A tryptophan sits toward one end of the binding site on this Hpt domain-containing protein from Roseivivax, beside a nonpolar patch bordered by charged side chains. The binder is an 81-residue minibinder that lays its third helix across this surface. Every structure and binding effect described here comes from computation, with none measured.

Target sequence: MAPISMLAPQEPARLDIEILSDLYGDMGPSAAEEAVCRAMEELALRLAEAERAFRGDDWLELGNGLRRVTAIARQIGMVGLVRVARDCRACLEAGDSVALAATLARLLRTGEKSLLALWDRPGLLP

Starting binder: EEEEVEEVRQKTSYLLKLFKKKKKNTKNPEEIEEAFRTVIDEFARFLRTAFRSLRSSSRRAAFFDKLAILLRFRRRLRRLL

Predicted structure:
Amino acid sequence: MAPISMLAPQEPARLDIEILSDLYGDMGPSAAEEAVCRAMEELALRLAEAERAFRGDDWLELGNGLRRVTAIARQIGMVGLVRVARDCRACLEAGDSVALAATLARLLRTGEKSLLALWDRPGLLP
Amino acid sequence: EEEEVEEVRQKTSYLLKLFKKKKKNTKNPEEIEEAFRTVIDEFARFLRTAFRSLRSSSRRAAFFDKLAILLRFRRRLRRLL
């Protein structure tokens, strides 16, 4: 039986601090911050495009966008977003339109929370 | 919807031009840094207010388009330091 806490209406953004820390260590703080900000910008663009593709029934473009979202999210440690993007891709591949709409809504909410969490963290962005 | 995104783009472009002009006219690095911080703080507050009002699901694409513009703006401002 699932814990009662699973009835909470929203999940907090999950960020893998180790992935981010490793990135900063490998590149140095200035280069890492630039790379993270660039990835966040691209992620935001791909999420907007995914919603437009869904609303326009452009399933090929939606699939491409979801793969891009997955790759970017993985690169910057957005592990919660990676999980939702995988679920969304599975629904798309299965042709389950009701589940696809639901998982895409989750993807957009999780993407928003993940991006805002990085935006609000001191020391990652000025 | 497209009007909202374009308004954000125009405001950020204007602010960036203003900062570049002030940087040209100011020789004191500490004044430039303070001006940068002030602009970032004002924009962050604007961003929070704008995002509180964007709870409608029909506006998700515009929200992310605006966020991408704001992220680009922060990157470009940082490079000017």

Each round mutates the parent sequence, the best binder so far, and is compared with it.

## Round 1: positions 64 and 65

Problem. What happens when Phe64 goes to Lys and Asp65 to Met in the binder's third helix?

Solution. Predicted affinity decreases sharply, and the variant cannot be placed reliably on the target. In the parent, Phe64 nestles among the target's Ala44, Leu47, Ala48, Leu108, Gly111, Glu112 and Leu115, while Asp65 forms a salt bridge with target Arg52. Burying a charge in that largely nonpolar pocket is probably costly, though the simultaneous removal of the acid may contribute.

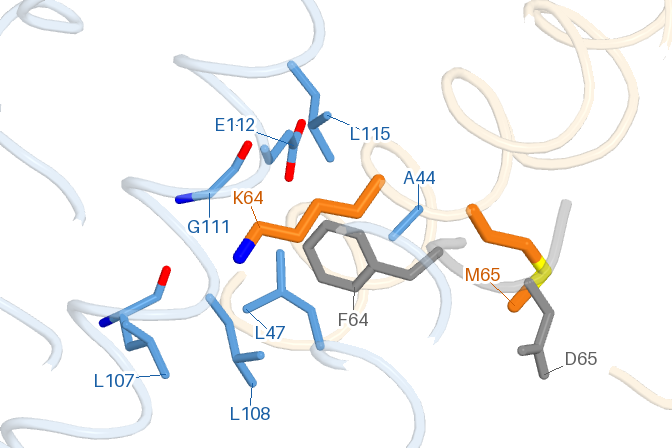
Phe64 to Lys and Asp65 to Met, overlaid on the parent's pose near target Ala44, Leu47, Leu108 and Leu115, with old side chains gray, new ones orange and target residues blue. These views use one predicted model apiece and draw its polar contacts as dashes; a bond that most other predictions lack is treated as absent in the text.

## Round 2: position 67

Problem. What is the effect of Leu67 to Val, one turn further along the helix?

Solution. Predicted affinity is essentially unchanged, so the parent stays. Leucine rests against target Leu115, whereas the shorter valine meets target Ala44. One nonpolar contact seems to substitute for another.

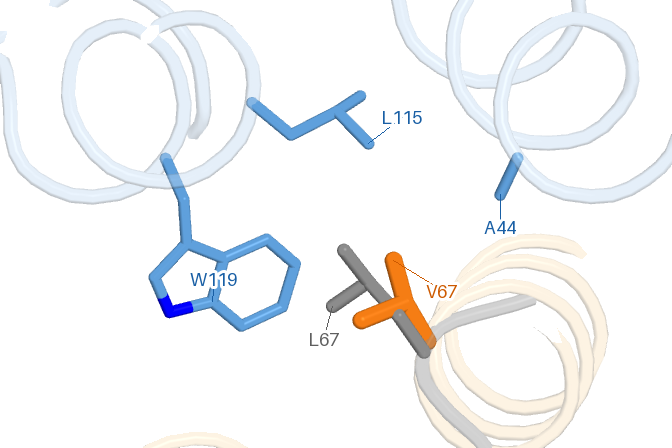
Leu67 to Val, with target Ala44, Leu115 and Trp119.

## Round 3: positions 67 and 74

Problem. How does the binder respond to Leu67 to Glu with Arg74 to Ala, both in helix 3?

Solution. The modelled interaction gets much weaker. Glu67 gives up target Leu115 and only grazes Ala44. Arg74 lies against target Trp119 and Leu125 and hydrogen-bonds to the Pro126 backbone, but alanine hardly reaches even the tryptophan. Binder Arg78 also loses its salt bridge to target Glu33. Either a charge in nonpolar surroundings or the missing arginine could be responsible.

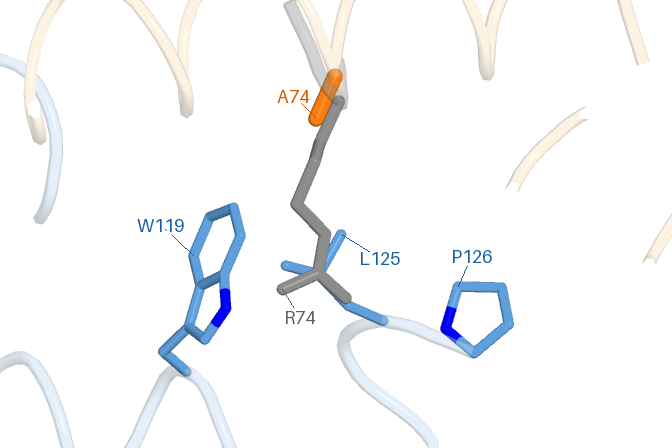
Arg74 to Ala, with target Trp119, Leu125 and Pro126.

## Round 4: position 64

Problem. What does Phe64 to Val do on its own?

Solution. It brings a large predicted loss, and no dependable binding pose emerges. Valine is nonpolar, but probably far too small to span the pocket between target Ala44, Leu108 and Leu115. With round 1, this suggests that the position needs bulk as well as hydrophobicity.

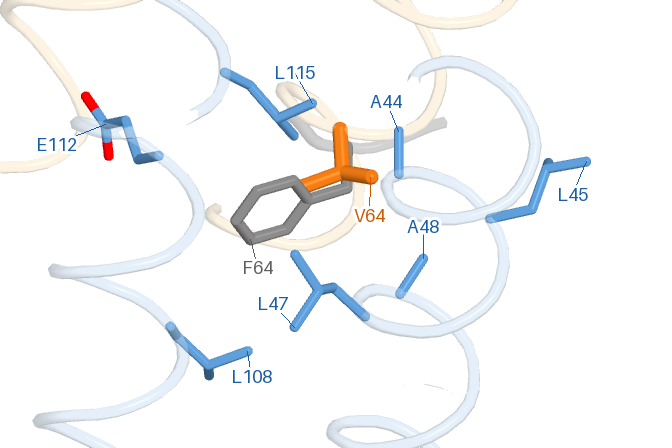
Phe64 to Val, superimposed on the parent's pose among target Ala44, Leu47, Ala48, Leu108 and Leu115.

## Round 5: positions 47 and 65

Problem. How does Leu47 to Phe in the binder's second helix fare alongside Asp65 to Thr?

Solution. The variant is inferior by the score. Binder Leu47 touches target Trp119, but phenylalanine merely brushes Leu116. Uncharged Thr65 cannot keep the salt bridge and makes only faint contact with target Ala48 and Arg52. Each mutation removes an interaction, so their shares cannot be separated.

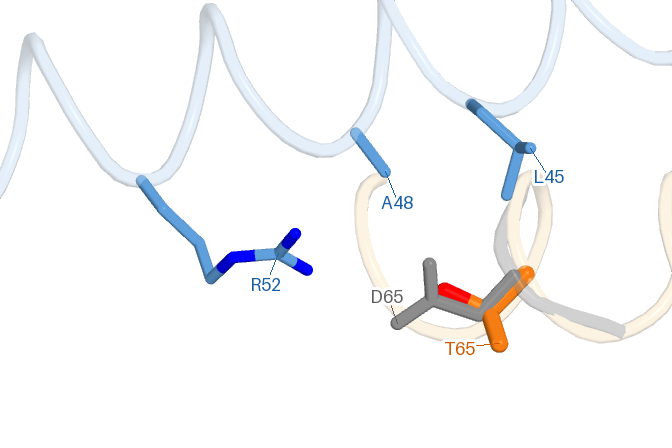
Asp65 to Thr, with target Leu45, Ala48 and Arg52.

## Round 6: positions 78 and 79

Problem. Near the end of helix 3, what follows from Arg78 to His and Arg79 to Gln?

Solution. The modelled interaction is about as strong as before, and the parent is kept. The arginines' salt bridges to target Glu33 and Glu34 disappear, but His78 still leans on target Pro126 and Gln79 hydrogen-bonds to Glu34. Ion pairs at an interface's edge compete with water, which may explain why these are replaceable.

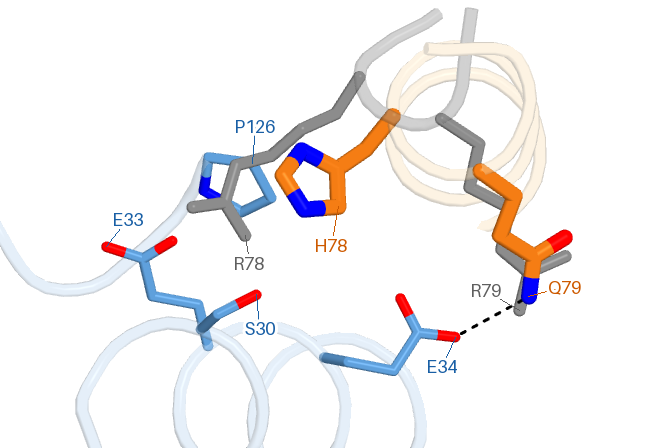
Arg78 to His and Arg79 to Gln, with target Glu33, Glu34 and Pro126.

## Round 7: positions 37 and 67

Problem. What comes of pairing Arg37 to Glu in helix 2 with Leu67 to Ile?

Solution. The pair is predicted to impair binding. Binder position 37 has no lasting target contact in either form, and Ile67 shifts from target Leu115 to Ala44. Valine makes that same shift without penalty, so the contacts do not explain the result. Reversing the charge at 37 might matter, but this is not tested alone.

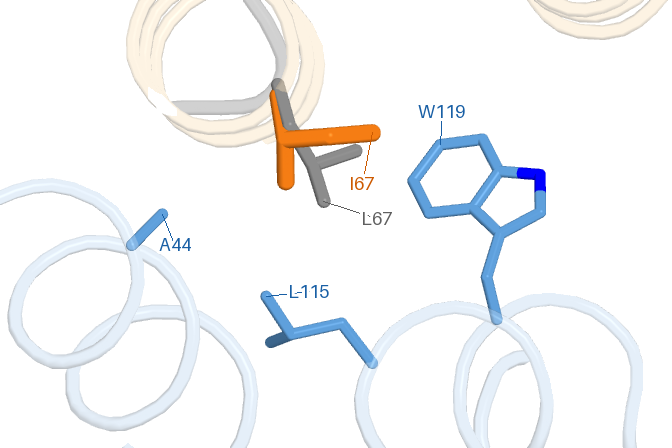
Leu67 to Ile, with target Ala44, Leu115 and Trp119.

## Round 8: positions 61 and 79

Problem. Toward opposite ends of helix 3, what do Ala61 to Leu and Arg79 to Asn do?

Solution. Predicted affinity decreases. Ala61 touches target Ala48 and makes a backbone hydrogen bond to Glu51; leucine loses that bond while pressing against Ala48, Glu51 and Arg52. Asn79 lets go of target Glu34, and the salt bridges from binder Arg75 to Glu34 and Arg78 to Glu33 also vanish. Leucine may nudge the helix, or asparagine may be too short to bond as glutamine does.

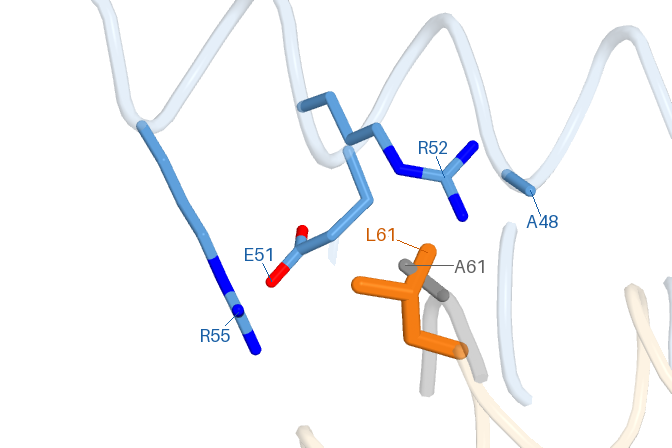
Ala61 to Leu, with target Ala48, Glu51, Arg52 and Arg55.

## Round 9: positions 16 and 65

Problem. What results from Leu16 to Glu in helix 1 together with Asp65 to Glu?

Solution. Predicted affinity increases, and this variant becomes the parent sequence. Position 16 stays clear of the target. Glu65 keeps the salt bridge to target Arg52 with a longer side chain, perhaps letting the helix settle more comfortably. Binder Leu71 now touches target Cys37, and Arg74 adds a salt bridge to Glu33 and a hydrogen bond to the Leu125 backbone. Neither mutation can be credited alone.

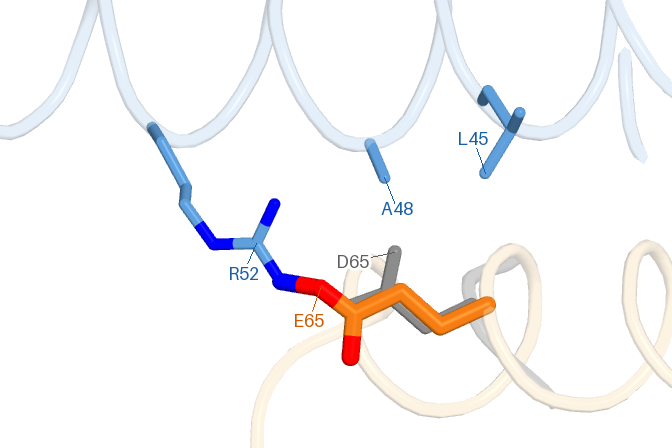
Asp65 to Glu, with target Leu45, Ala48 and Arg52.

## Round 10: positions 67 and 71

Problem. How does helix 3 take two aromatic rings, Leu67 to Phe and Leu71 to Phe?

Solution. There is no clear predicted gain or loss, and neither mutation is adopted. Phe67 keeps target Leu115 and adds Leu116. Phe71 retains target Met40, Glu41 and Trp119 while exchanging Cys37 for Leu115. Binder Phe63 loses its contact with Leu116, so the extra bulk may simply redistribute the packing.

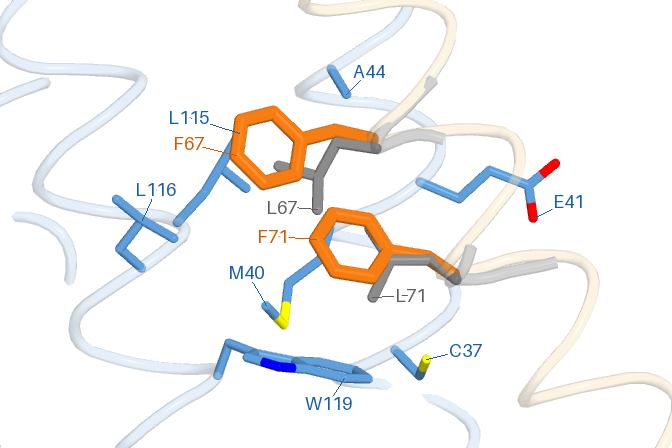
Leu67 to Phe and Leu71 to Phe, with target Met40, Glu41, Leu115, Leu116 and Trp119.

## Round 11: positions 40 and 75

Problem. What is the effect of Ile40 to Val in helix 2 with Arg75 to Tyr in helix 3?

Solution. The modelled interaction gets weaker. Binder Ile40 reaches target Trp119, which the shorter valine no longer does. Arg75 bridges target Glu34 and Glu41, despite lying near the like-charged Arg38. Tyrosine rests on Glu33, Glu34 and Cys37 but cannot supply the positive charge. Both changes could contribute.

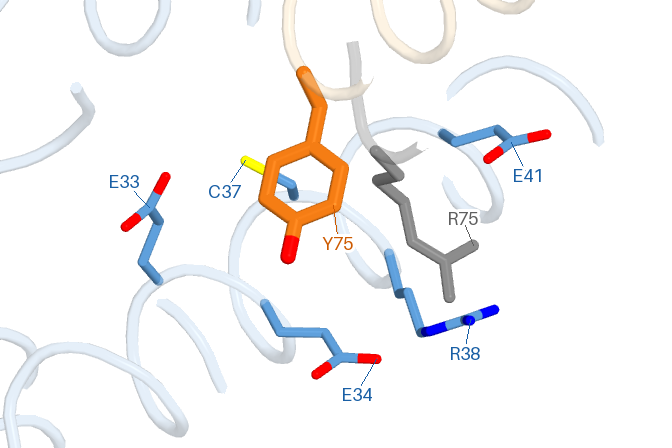
Arg75 to Tyr, with target Glu33, Glu34, Cys37, Arg38 and Glu41.

## Round 12: position 28

Problem. What does Asn28 to Thr do in a loop of the binder?

Solution. By the score, it is inferior to the parent. Neither residue steadily touches the target, yet binder Arg74 loses its hydrogen bonds to the backbone of target Leu125 and Pro126. An indirect effect on the binder's shape is possible, but the contacts reveal no mechanism.

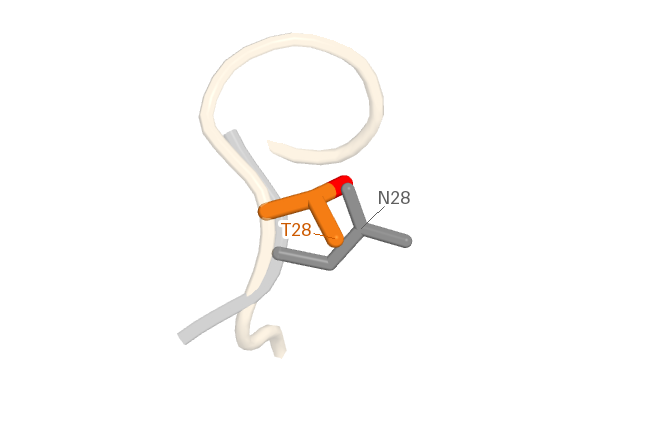
Asn28 to Thr, with no target residue near enough to draw.

## Round 13: position 75

Problem. What happens with Arg75 to Tyr alone?

Solution. It is predicted to impair binding severely. Tyrosine touches and hydrogen-bonds to target Glu34, but both salt bridges are gone, and binder Leu71 loses target Cys37. A positive charge between Glu34 and Glu41 therefore appears important. Why the penalty is milder with Val40 in round 11 is unclear.

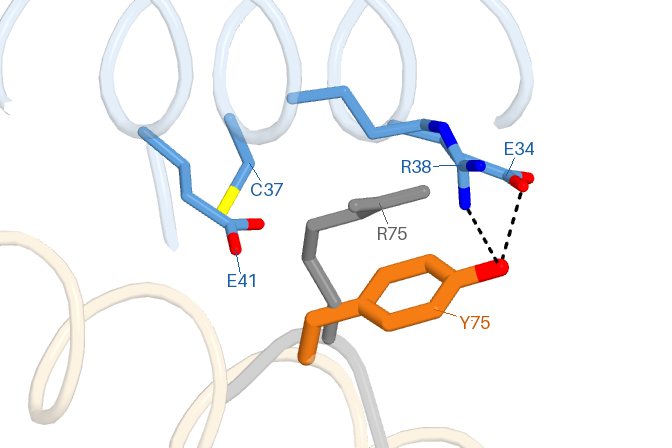
Arg75 to Tyr, with target Glu34, Cys37, Arg38 and Glu41.

## Round 14: positions 8 and 71

Problem. How does Val8 to Ala in helix 1 fare with Leu71 to Phe?

Solution. The variant is superior by the score, and both mutations are carried forward. Position 8 is off the interface. Phe71 again contacts target Met40, Glu41, Leu115 and Trp119, and binder Arg74 picks up Cys37, which leucine previously touched. The ring may fit this surface better when Leu67 is its neighbour, though Ala8 could also account for the difference from round 10.

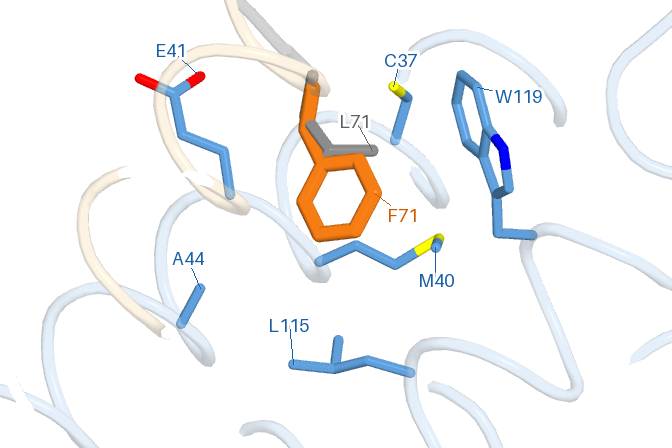
Leu71 to Phe, with target Cys37, Met40, Glu41, Leu115 and Trp119.

## Round 15: position 66

Problem. What follows from Lys66 to Val in helix 3?

Solution. The modelled interaction gets stronger, making this the new parent. Neither side chain has a persistent target contact. Binder Ser57 gains a backbone hydrogen bond to target Arg55, while Ala61 loses its own to Glu51. That exchange does not clearly explain the predicted gain, which may arise within the binder.

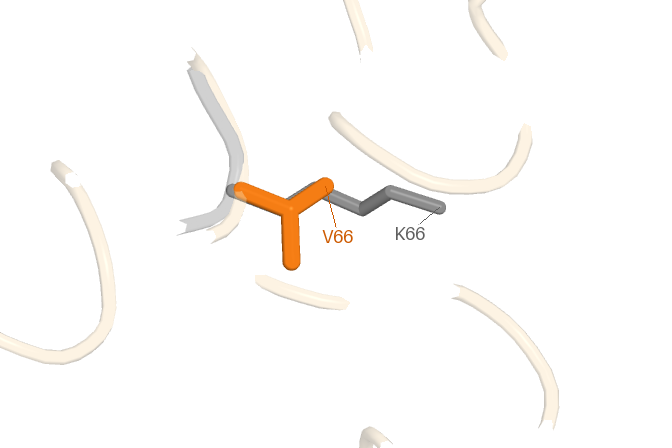
Lys66 to Val, with no target residue close enough to appear.

## Round 16: positions 38 and 74

Problem. What do Thr38 to Lys in helix 2 and Arg74 to Ala do together?

Solution. The outcome is a predicted loss. Binder position 38 stays out of contact. Ala74 still touches target Trp119 but forfeits the Glu33 salt bridge, the Cys37 contact and the hydrogen bonds to the Leu125 and Pro126 backbone. Removing arginine is the likelier cause, consistent with round 3, although neither round isolates it.

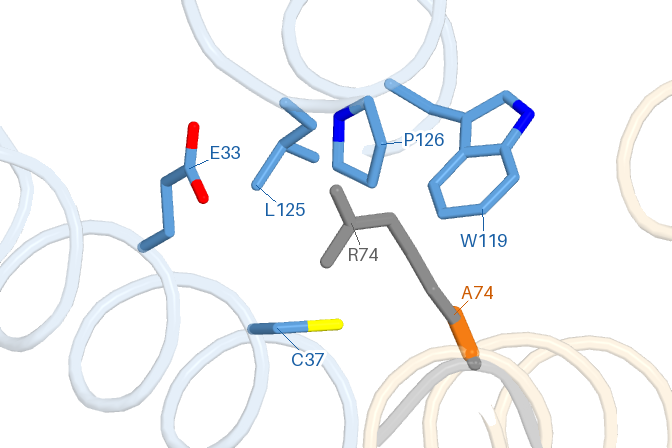
Arg74 to Ala, with target Glu33, Cys37, Trp119, Leu125 and Pro126.

## Round 17: positions 39 and 60

Problem. What results from Val39 to Ser in helix 2 with Arg60 to Ile early in helix 3?

Solution. Predicted affinity holds roughly level, and the parent stands. Position 39 does not engage the target. Arg60 forms a salt bridge with target Glu112 and a hydrogen bond to the Leu108 backbone. Isoleucine loses both, but stays against Leu108 and adds Glu51. That packing, or a regained salt bridge from binder Arg79 to target Glu34, may compensate.

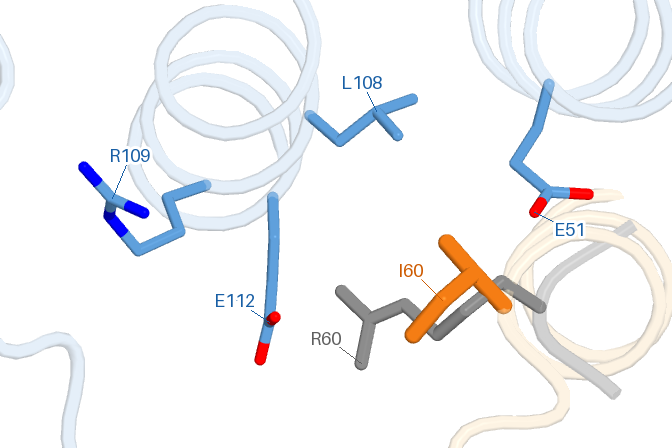
Arg60 to Ile, with target Glu51, Leu108, Arg109 and Glu112.

## What the target wants

The best design comes from round 15 and carries Val8 to Ala, Leu16 to Glu, Asp65 to Glu, Lys66 to Val and Leu71 to Phe. It is far superior to the start by the score, and its interface is predicted with confidence.

Final binder: EEEEVEEARQKTSYLEKLFKKKKKNTKNPEEIEEAFRTVIDEFARFLRTAFRSLRSSSRRAAFFEVLAILFRFRRRLRRLL

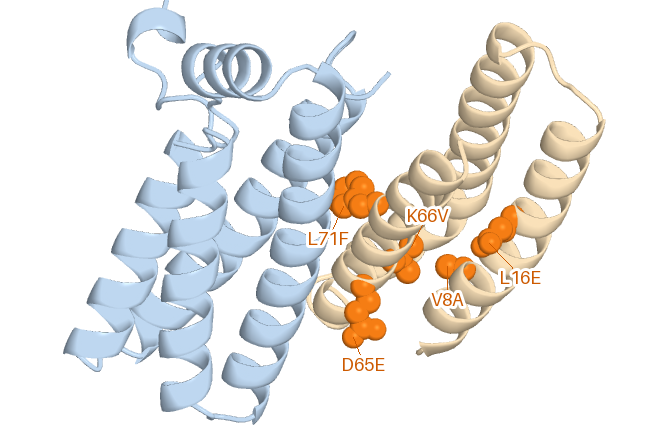
The final complex, with the target pale blue, the binder pale orange and side chains that differ from the start as orange spheres.

The predictions favor a nonpolar stripe along helix 3: a large aromatic at binder position 64 for the pocket between target Ala44, Leu108 and Leu115, a hydrophobic residue at 67, and phenylalanine at 71 against target Met40 and Trp119, preferably with leucine at 67.

Around that stripe, they favor arginine at 75 for target Glu34 and Glu41, probably arginine at 74 for Glu33 and the target's terminal backbone, and an acid at 65 for Arg52. Binder positions 60, 78 and 79 look more tolerant. Away from the interface, valine at 66 and asparagine at 28 are preferred for reasons the contacts leave open.

The clearest predicted liabilities are a small side chain at 64 and tyrosine at 75. On less direct evidence, the predictions also discourage charge at 64 or 67, alanine at 74 and a neutral residue at 65.